Substitutions in a minibinder against bacterial 1-deoxy-D-xylulose-5-phosphate synthase

Target sequence: MAVQPELTALPWGRGELRREARGGGRRIAILAFGTLLYPALAAAEKLDATVANMRFIKPLDTELVLSLARSHEALVTVEEGCLQGGAGSAVLEALQAAGVNLPVLTLGLPDEFVEHGDPAKLLAQLGLDAAGIEQSILKRFGAKLELVRPAING

Starting 65-residue binder: MTEEEVDEILLFIAQMLNIQFEEILEENFPDFSYEEKGKIFFEFELFMRKEIRKLRKFLLEKINN

In silico complex, binder last:
């Protein structure tokens, strides 16, 4: 099997859009950093959310962050990097510096995470598998969606 | 070298390894579901977290002595 590292030629500090919300409802953008990209993509299929593969915490793709913040009603950051902290804070700092004010939900591994056991079970316990990411987003932002169908009870 | 510089170096390494591993998954396992790719990528993360922490400890001990 030959490894094809063509992505190493990508511009430094640039993320990419992996999914665009198709519209019709509340628009949420998930900013995925590192290995939680695929759980984020799976959650976004159910939520119809935008997903950006941010790739870099430093330097942050600030242009992409601000573009998404101005075109969406909320942002979600999802990270489990190898070093403590950074992605959620970097995003919040970029928004503050630009004077952009919108809700941001930060999801990620705790600093004292213990790497024992089955990886799939660990992700689920931490709420960072696709279902956990979806549930966290619905808990924070889904209350307005529950009010979309008033005919359900009257 | 400062502790901040050590952390910047380790972050750079982690970011580059993650980008490369993602490319491997996309190029060589295109038919895997997001769930399957996510499980494999998280296995890689657990391995990387252990090794980067060991390297960080080693580098900080060298700087502080």
């Amino acid at each position: 099997m030959a490894v094809q590292p063509e992505l190493t030629a990508l511009p430094w500090g640039r993320g990419e859009l992996r999914r665009e919300a198709r519209g019709g409802g509340r628009r949420i953008a998930i900013l995925a950093f590192g290995t939680l990209l695929y759980p984020a993509l799976a959650a976004a299929e159910k939520l119809d959310a935008t997903v950006a593969n941010m790739r870099f915490i430093k330097p942050l793709d600030t242009e992409l962050v601000l573009s998404l913040a101005r075109s969406h009603e909320a942002l979600v950051t999802v990270e489990e990097g190898c070093l403590q902290g950074g992605a959620g804070s970097a995003v919040l700092e970029a928004l503050q510096a630009a004077g952009v004010n919108l809700p941001v939900l930060t999801l990620g591994l705790p600093d004292e995470f213990v790497e024992h056991g089955d990886p799939a079970k660990l992700l689920a316990q931490l709420g960072l598998d696709a279902a956990g990411i979806e549930q966290s987003i619905l808990k924070r932002f889904g209350a307005k969606l529950e009010l979309v169908r008033p005919a359900i009870n009257g | 070298m400062t502790e901040e510089e050590v952390d910047e170096i380790l972050l750079f390494i982690a970011q580059m390894l993650n980008i490369q591993f993602e490319e491997i998954l996309e190029e060589n396992f295109p038919d895997f579901s997001y769930e399957e790719k996510g499980k494999i990528f998280f296995e890689f993360e657990l391995f990387m977290r252990k090794e980067i922490r060991k390297l960080r400890k080693f580098l900080l001990e060298k700087i502080n002595n």

All structures and binding changes described here were computational predictions, and none was confirmed by measurement.

The first mutant, with D to K at binder position 7, N to L at 18, E to H at 27 and R to H at 53, was predicted to bind worse than the starting design and was dropped. In the binder's second helix, H53 lost the arginine's salt bridge to target E115, a plausible cost. In the first helix, L18 only grazed target T35 and E80.

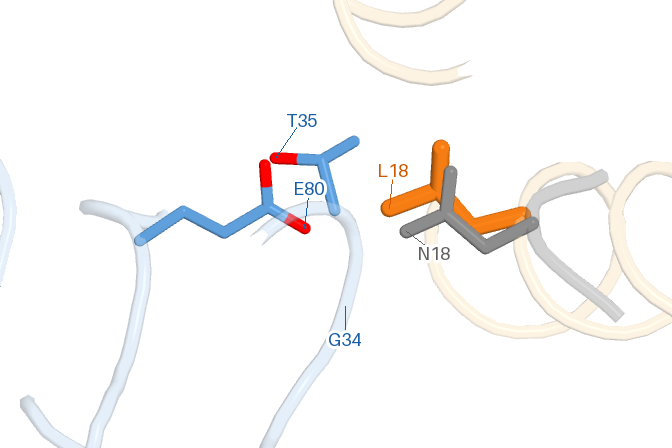
N to L at position 18 near target G34, T35 and E80, with the old side chain gray, the new one orange and target residues blue. Only one of the repeated predictions is pictured each time, with dashes for its possible hydrogen bonds; only those that persist from model to model count as bonds in the text.

Combining E to D at position 27, F to V at 29 and K to E at 37 impaired predicted binding. Binder position 37 still lay against target Y38, while positions 27 and 29 made no lasting contact before or after. The contacts offered little explanation.

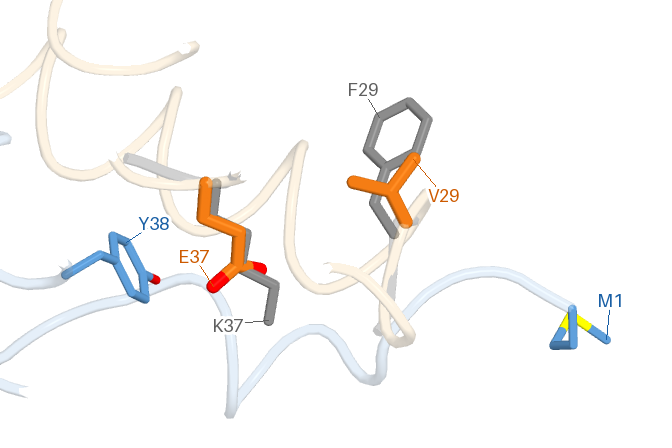
K to E at position 37 and F to V at 29, with target M1 and Y38.

Together, L to E at position 11, Q to W at 15, Q to L at 20 and R to M at 53 pushed predicted binding sharply downward. The charged binder E11 gave up the leucine's hydrophobic contact with target L83. Binder W15 reached target Q84 but lost the glutamine's hydrogen bonds to the backbone of target I57 and K58. The bridge to target E115 also disappeared, leaving several possible causes.

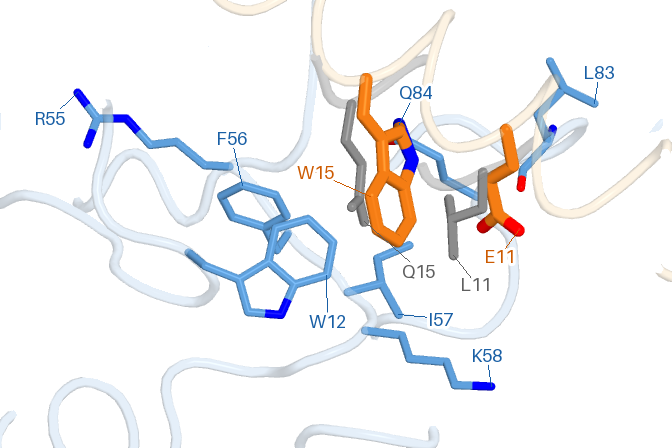
Q to W at position 15 and L to E at 11, with target F56, I57, K58, L83 and Q84.

For E to D at position 23, Y to G at 34, F to G at 41 and F to W at 42, predicted binding held. Binder G34 surrendered most of the tyrosine's packing on target Y38, L41, A42 and E45. Binder W42 lay among target L109, P119, L122, L123 and L126 and hydrogen-bonded to the P119 backbone, perhaps offsetting the two lost rings. The starting design remained the running best.

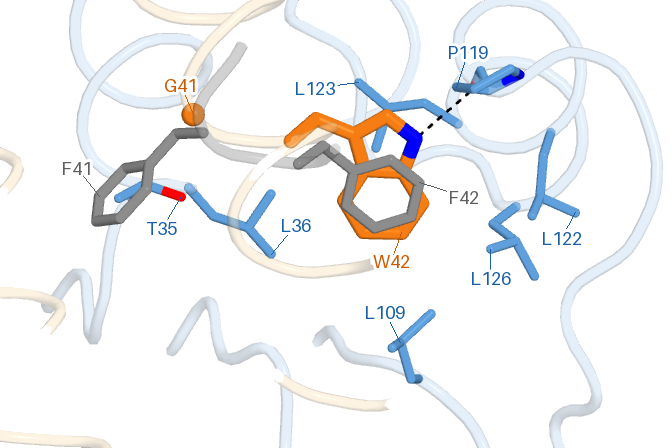
F to W at position 42 and F to G at 41, with target T35, L109, P119, L122, L123 and L126.

When E to K at position 27, Y to H at 34 and K to R at 39 were introduced, predicted binding weakened. Binder H34 retained only target L41 and A42, and binder R39 drew back from target A120. Because glycine at 34 had been tolerated in another combination, lost packing there was an incomplete explanation.

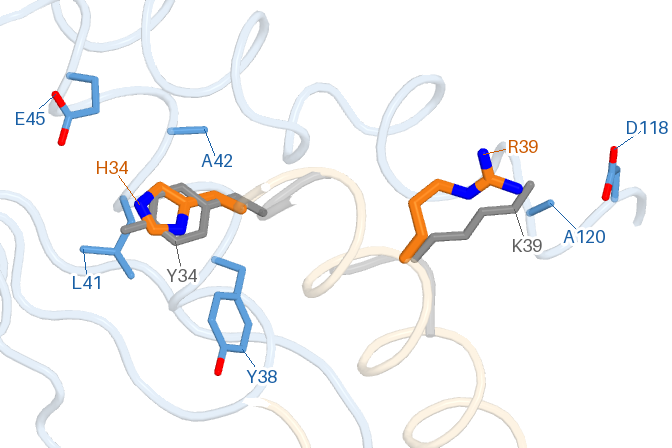
Y to H at position 34 and K to R at 39, with target Y38, L41, A42, E45 and A120.

The mutant with D to R at position 7, E to R at 8 and E to K at 27 was discarded, as it was expected to bind worse. Binder E8 had formed a salt bridge with target K58, so arginine placed like charges together, a likely penalty. Binder K27 picked up a contact with target Q4.

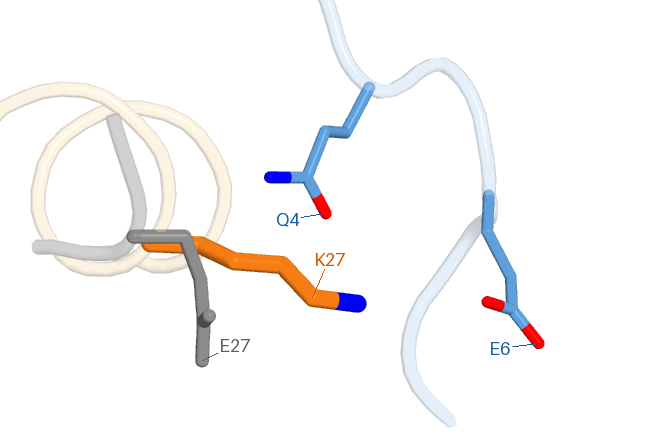
E to K at position 27, with target Q4 and E6.

The set of E to L at position 22, F to Y at 42 and E to Q at 45 reduced computed binding. Binder L22 packed against target L37 and Y38 but could not keep the glutamate's salt bridge to target R18 or hydrogen bond to N53. Binder Y42 lost target F113 and L122. These losses may have outweighed removing the binder's negative charge beside target E80.

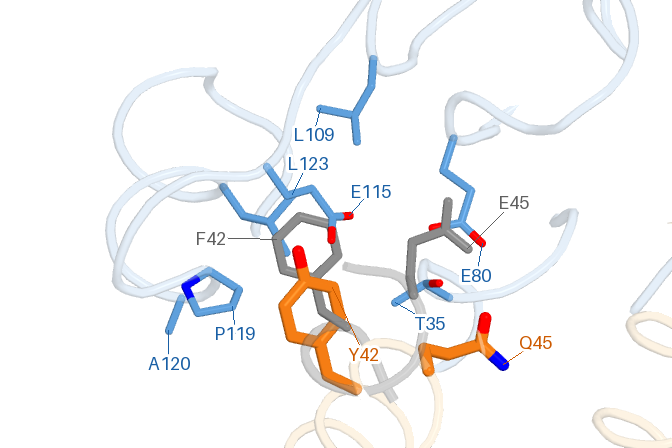
F to Y at position 42 and E to Q at 45, with target T35, E80, P119 and L123.

Changing E to D at position 22, E to L at 23, F to R at 41 and L to F at 46 moved predicted binding downward. Binder D22 kept its charge but, being shorter, apparently could not reach target R18 and N53. Binder R41 lost target G34, while F46 touched the same residues as the leucine.

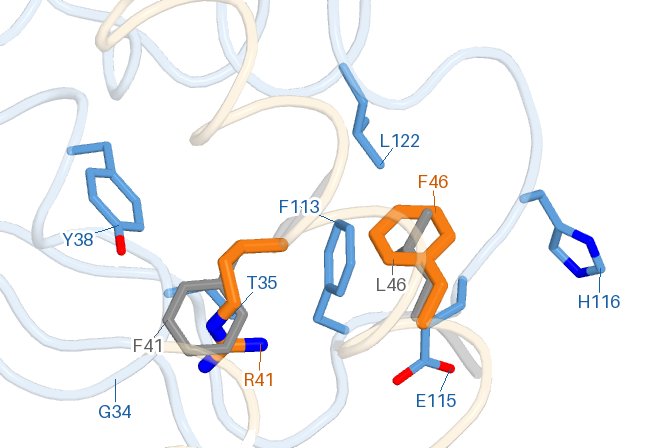
L to F at position 46 and F to R at 41, with target G34, T35, Y38, F113, E115 and L122.

With E to D at position 27, Y to R at 34, L to F at 46 and R to E at 56, predicted binding worsened greatly. Binder R34 lost target E45, F46 added target P119, and binder E43 came near the like-charged target D118. These modest shifts did not account for so large a decline.

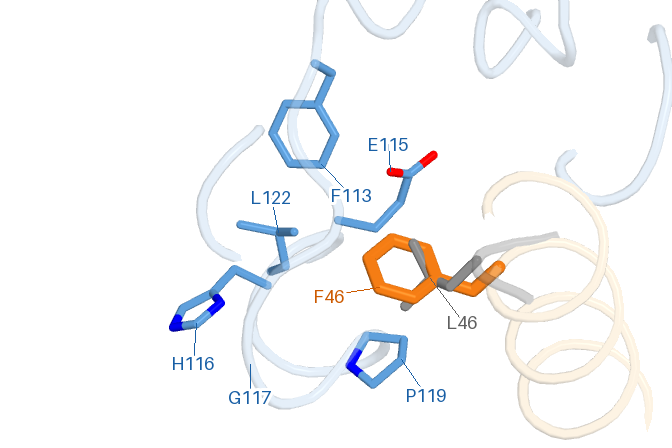
L to F at position 46, with target F113, E115, P119 and L122.

When K to Y at position 37, F to S at 42 and E to V at 45 were introduced, predicted binding stayed about the same. The small binder S42 kept only target P119 from the phenylalanine's hydrophobic patch. Binder V45 still packed against target T35 and E80 without repelling the latter, which may have compensated.

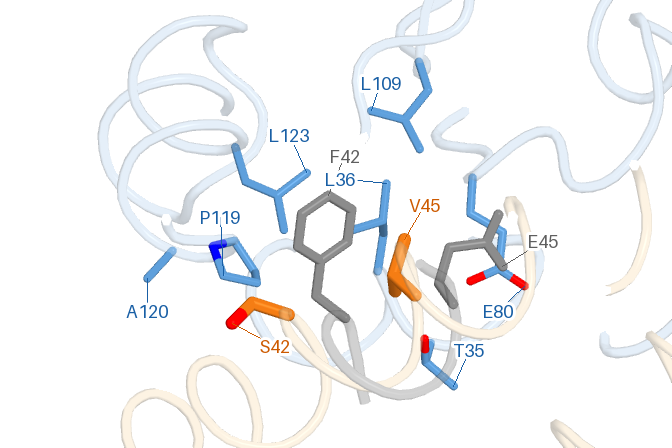
F to S at position 42 and E to V at 45, with target T35, E80, P119 and L123.

The mutant with L to V at position 11, L to R at 25, Y to F at 34 and E to F at 43 was set aside, with far weaker predicted binding. Binder V11 touched target Q84 in place of L83, and F34 lost target E45. Positions 25 and 43 kept their partners, target Y38 and P119. This was another steep decline accompanying the replacement of binder L11.

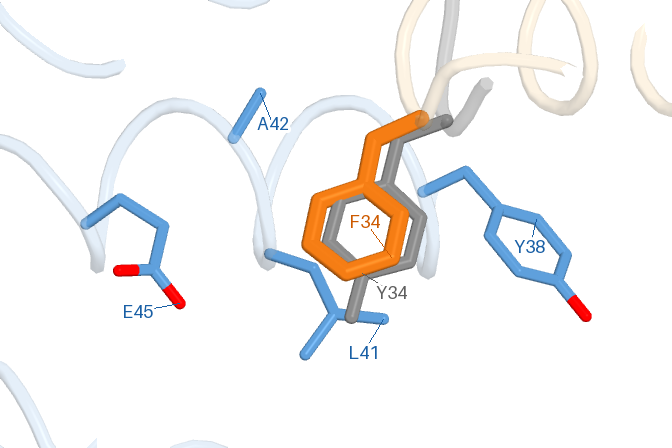
Y to F at position 34, with target Y38, L41, A42 and E45.

Combining F to S at position 41, E to W at 43 and E to S at 45 did not appreciably move predicted binding. Binder S45 replaced repulsion from target E80 with a hydrogen bond. That gain may have balanced the smaller S41, which kept target T35 and Y38 but lost G34.

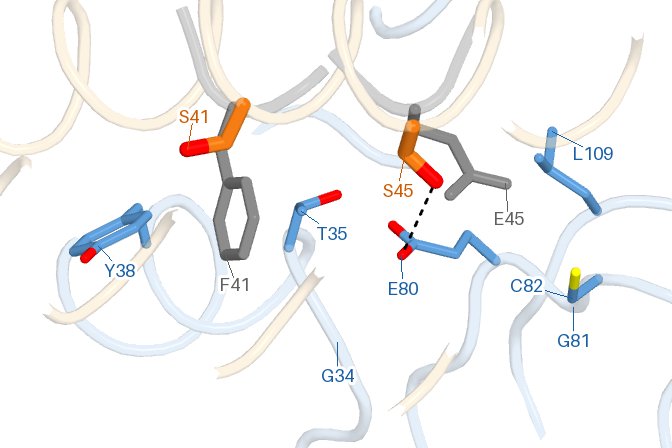
E to S at position 45 and F to S at 41, with target G34, T35, Y38 and E80.

Together, F to V at position 12, Q to L at 20, E to N at 22 and E to N at 45 left computed binding roughly where it was. Binder V12 still touched target W12. Binder N22 traded the glutamate's partners for a hydrogen bond to target Y38, and N45 hydrogen-bonded to target E80. The bridge to target R18 from position 22 thus seemed dispensable in this polar combination.

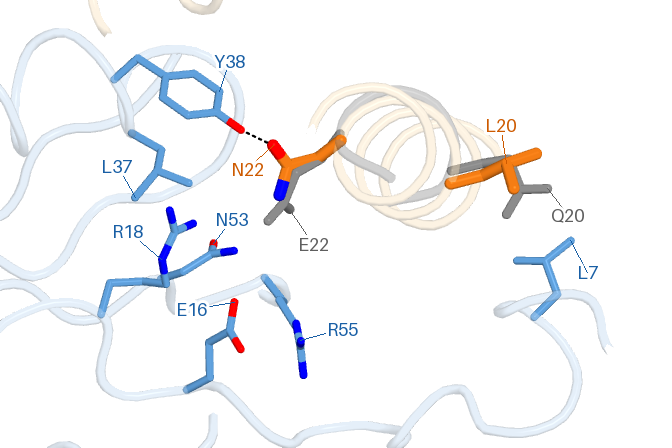
E to N at position 22 and Q to L at 20, with target R18, L37, Y38 and N53.

For I to K at position 19, E to M at 22, Y to H at 34 and K to A at 37, predicted binding fell steeply. Binder I19 had packed against target R55 and F56, whereas lysine only brushed F56, possibly because its charge suited neither neighbor. Binder M22 packed more widely but lost the glutamate's polar bonds, and H34 lost target E45.

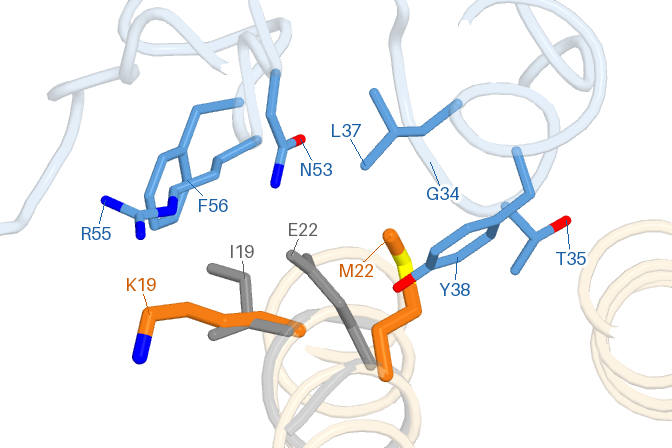
E to M at position 22 and I to K at 19, with target L37, Y38, N53, R55 and F56.

When L to T at position 11, L to M at 25 and Y to F at 34 were introduced, predicted binding weakened severely. Binder T11, like valine, touched target Q84 rather than L83, and M25 eased away from target Y38, which F34 no longer contacted. Leucine's hydrophobic reach at 11 probably mattered, although the valine mutant had also altered positions 25 and 34, so the effects were inseparable.

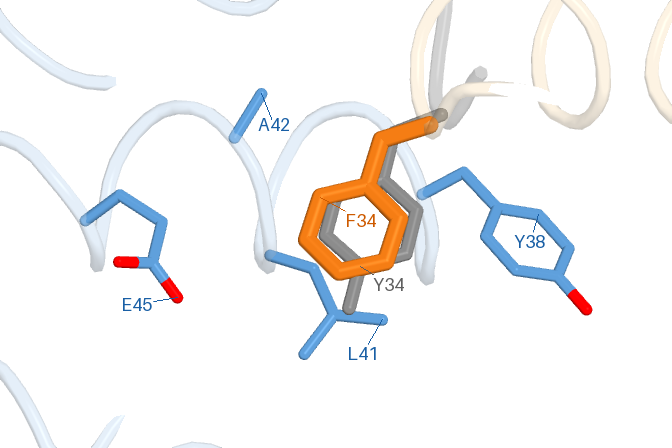
Y to F at position 34, with target Y38, L41, A42 and E45.

The mutant with A to L at position 14, Q to M at 20, N to Y at 28 and R to Y at 49 showed no predicted gain or loss. Binder Y49 kept target C82 but gave up the arginine's salt bridge to target E115, backbone hydrogen bond to G81 and packing on F113. Added packing elsewhere, including binder M16 on target F56, may have compensated.

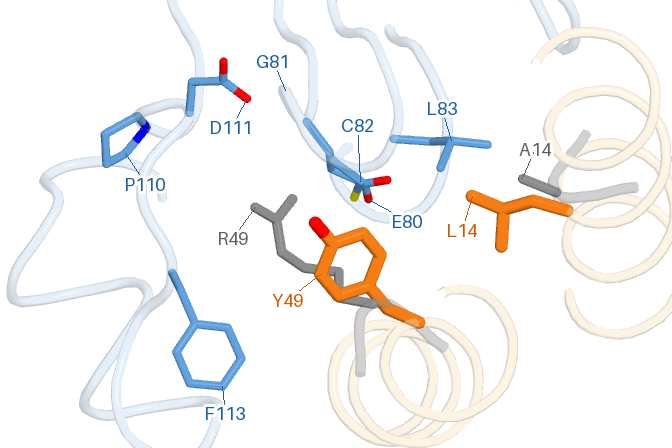
R to Y at position 49 and A to L at 14, with target G81, C82 and F113.

The set of Q to N at position 20, F to L at 29, F to S at 41 and L to N at 46 had little effect on expected binding. Binder N46 relinquished target F113 and L122, and S41 again kept target T35 and Y38, suggesting that neither site strictly required bulk. The starting design was still the running best.

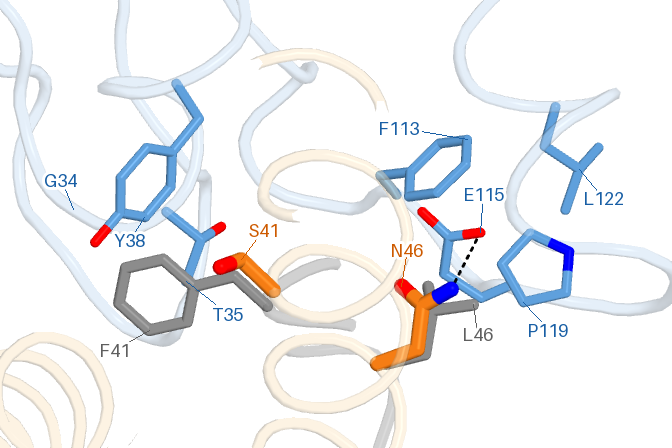
F to S at position 41 and L to N at 46, with target T35, Y38, F113, E115 and L122.

Changing E to D at position 8, A to S at 14 and E to K at 43 pushed predicted binding upward, and this mutant became the running best. Binder D8 preserved the salt bridge to target K58, S14 made no lasting contact, and K43 still rested on target P119. Binder M16 gained packing on target W12 and F56. Lysine may have suited the nearby acidic target D118, but no bridge appeared and no substitution was tested alone.

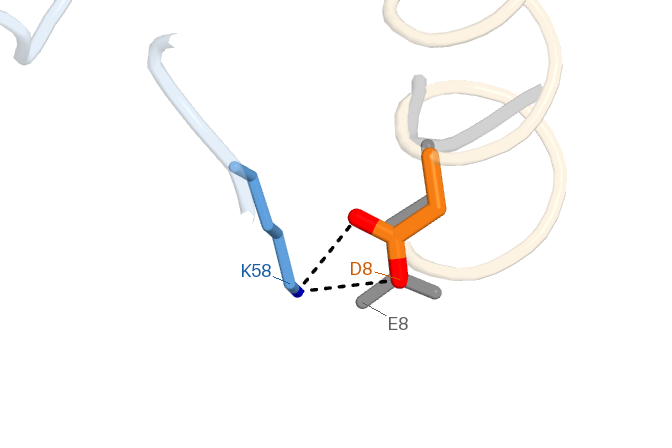
E to D at position 8, with target K58.

With K to L at position 37, K to I at 39, E to S at 45 and M to K at 48 added to that running best, predicted binding improved again, and all were kept. Binder S45 retained target T35 while removing the repulsion from target E80, and position 48, previously without a steady partner, formed a salt bridge to E80. Binder L37 stayed on target Y38, and I39 extended its packing from target A120 to P119. Better charge matching probably helped, though the credit was shared.

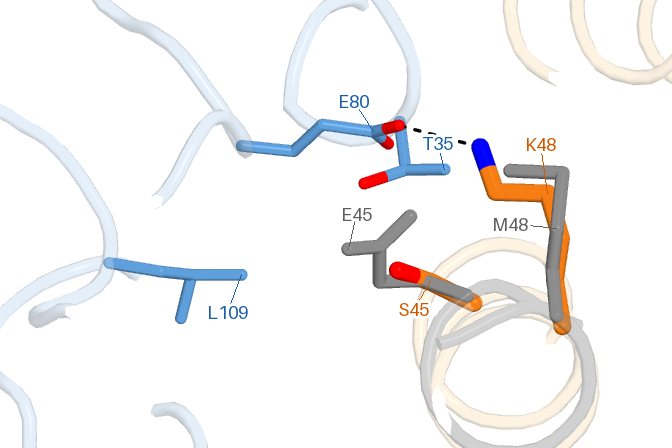
E to S at position 45 and M to K at 48, with target T35, E80 and L109.

This last mutant, carrying both retained sets of substitutions, was the best overall and had a confidently predicted interface.

Final binder: MTEEEVDDILLFISQMLNIQFEEILEENFPDFSYEELGIIFFKFSLFKRKEIRKLRKFLLEKINN

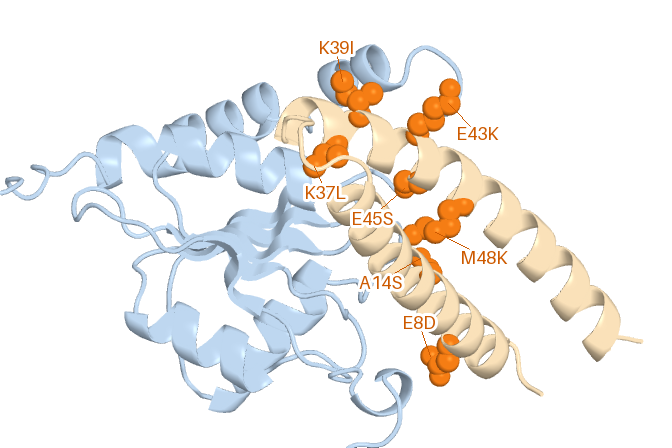
The final complex, with the target pale blue, the binder pale orange and side chains differing from the start as orange spheres.

Overall, the predictions favored matching the target's charges: an acid at binder position 8 for target K58, glutamates at 22 and 26 for target R18, arginine at 53 and, less strictly, 49 for target E115, and a neutral residue at 45 with lysine at 48 for target E80. They also favored retaining binder L11, which finally lay against target K58, along with Q15 for the target's I57 and K58 backbone and I19 for target F56. Binder Y34, L37 and F41 covered the surface around target Y38, while I39, F42 and L46 covered the patch spanning target F113 to L123, although some combinations tolerated small residues at 34, 41, 42 and 46.

The predictions disfavored combinations that replaced binder L11 or R53, put a positive charge at 8 or 19, shortened the acid at 22 or made it hydrophobic, or placed phenylalanine at 34 or 46. Since every mutant carried several substitutions, these preferences remained inferences.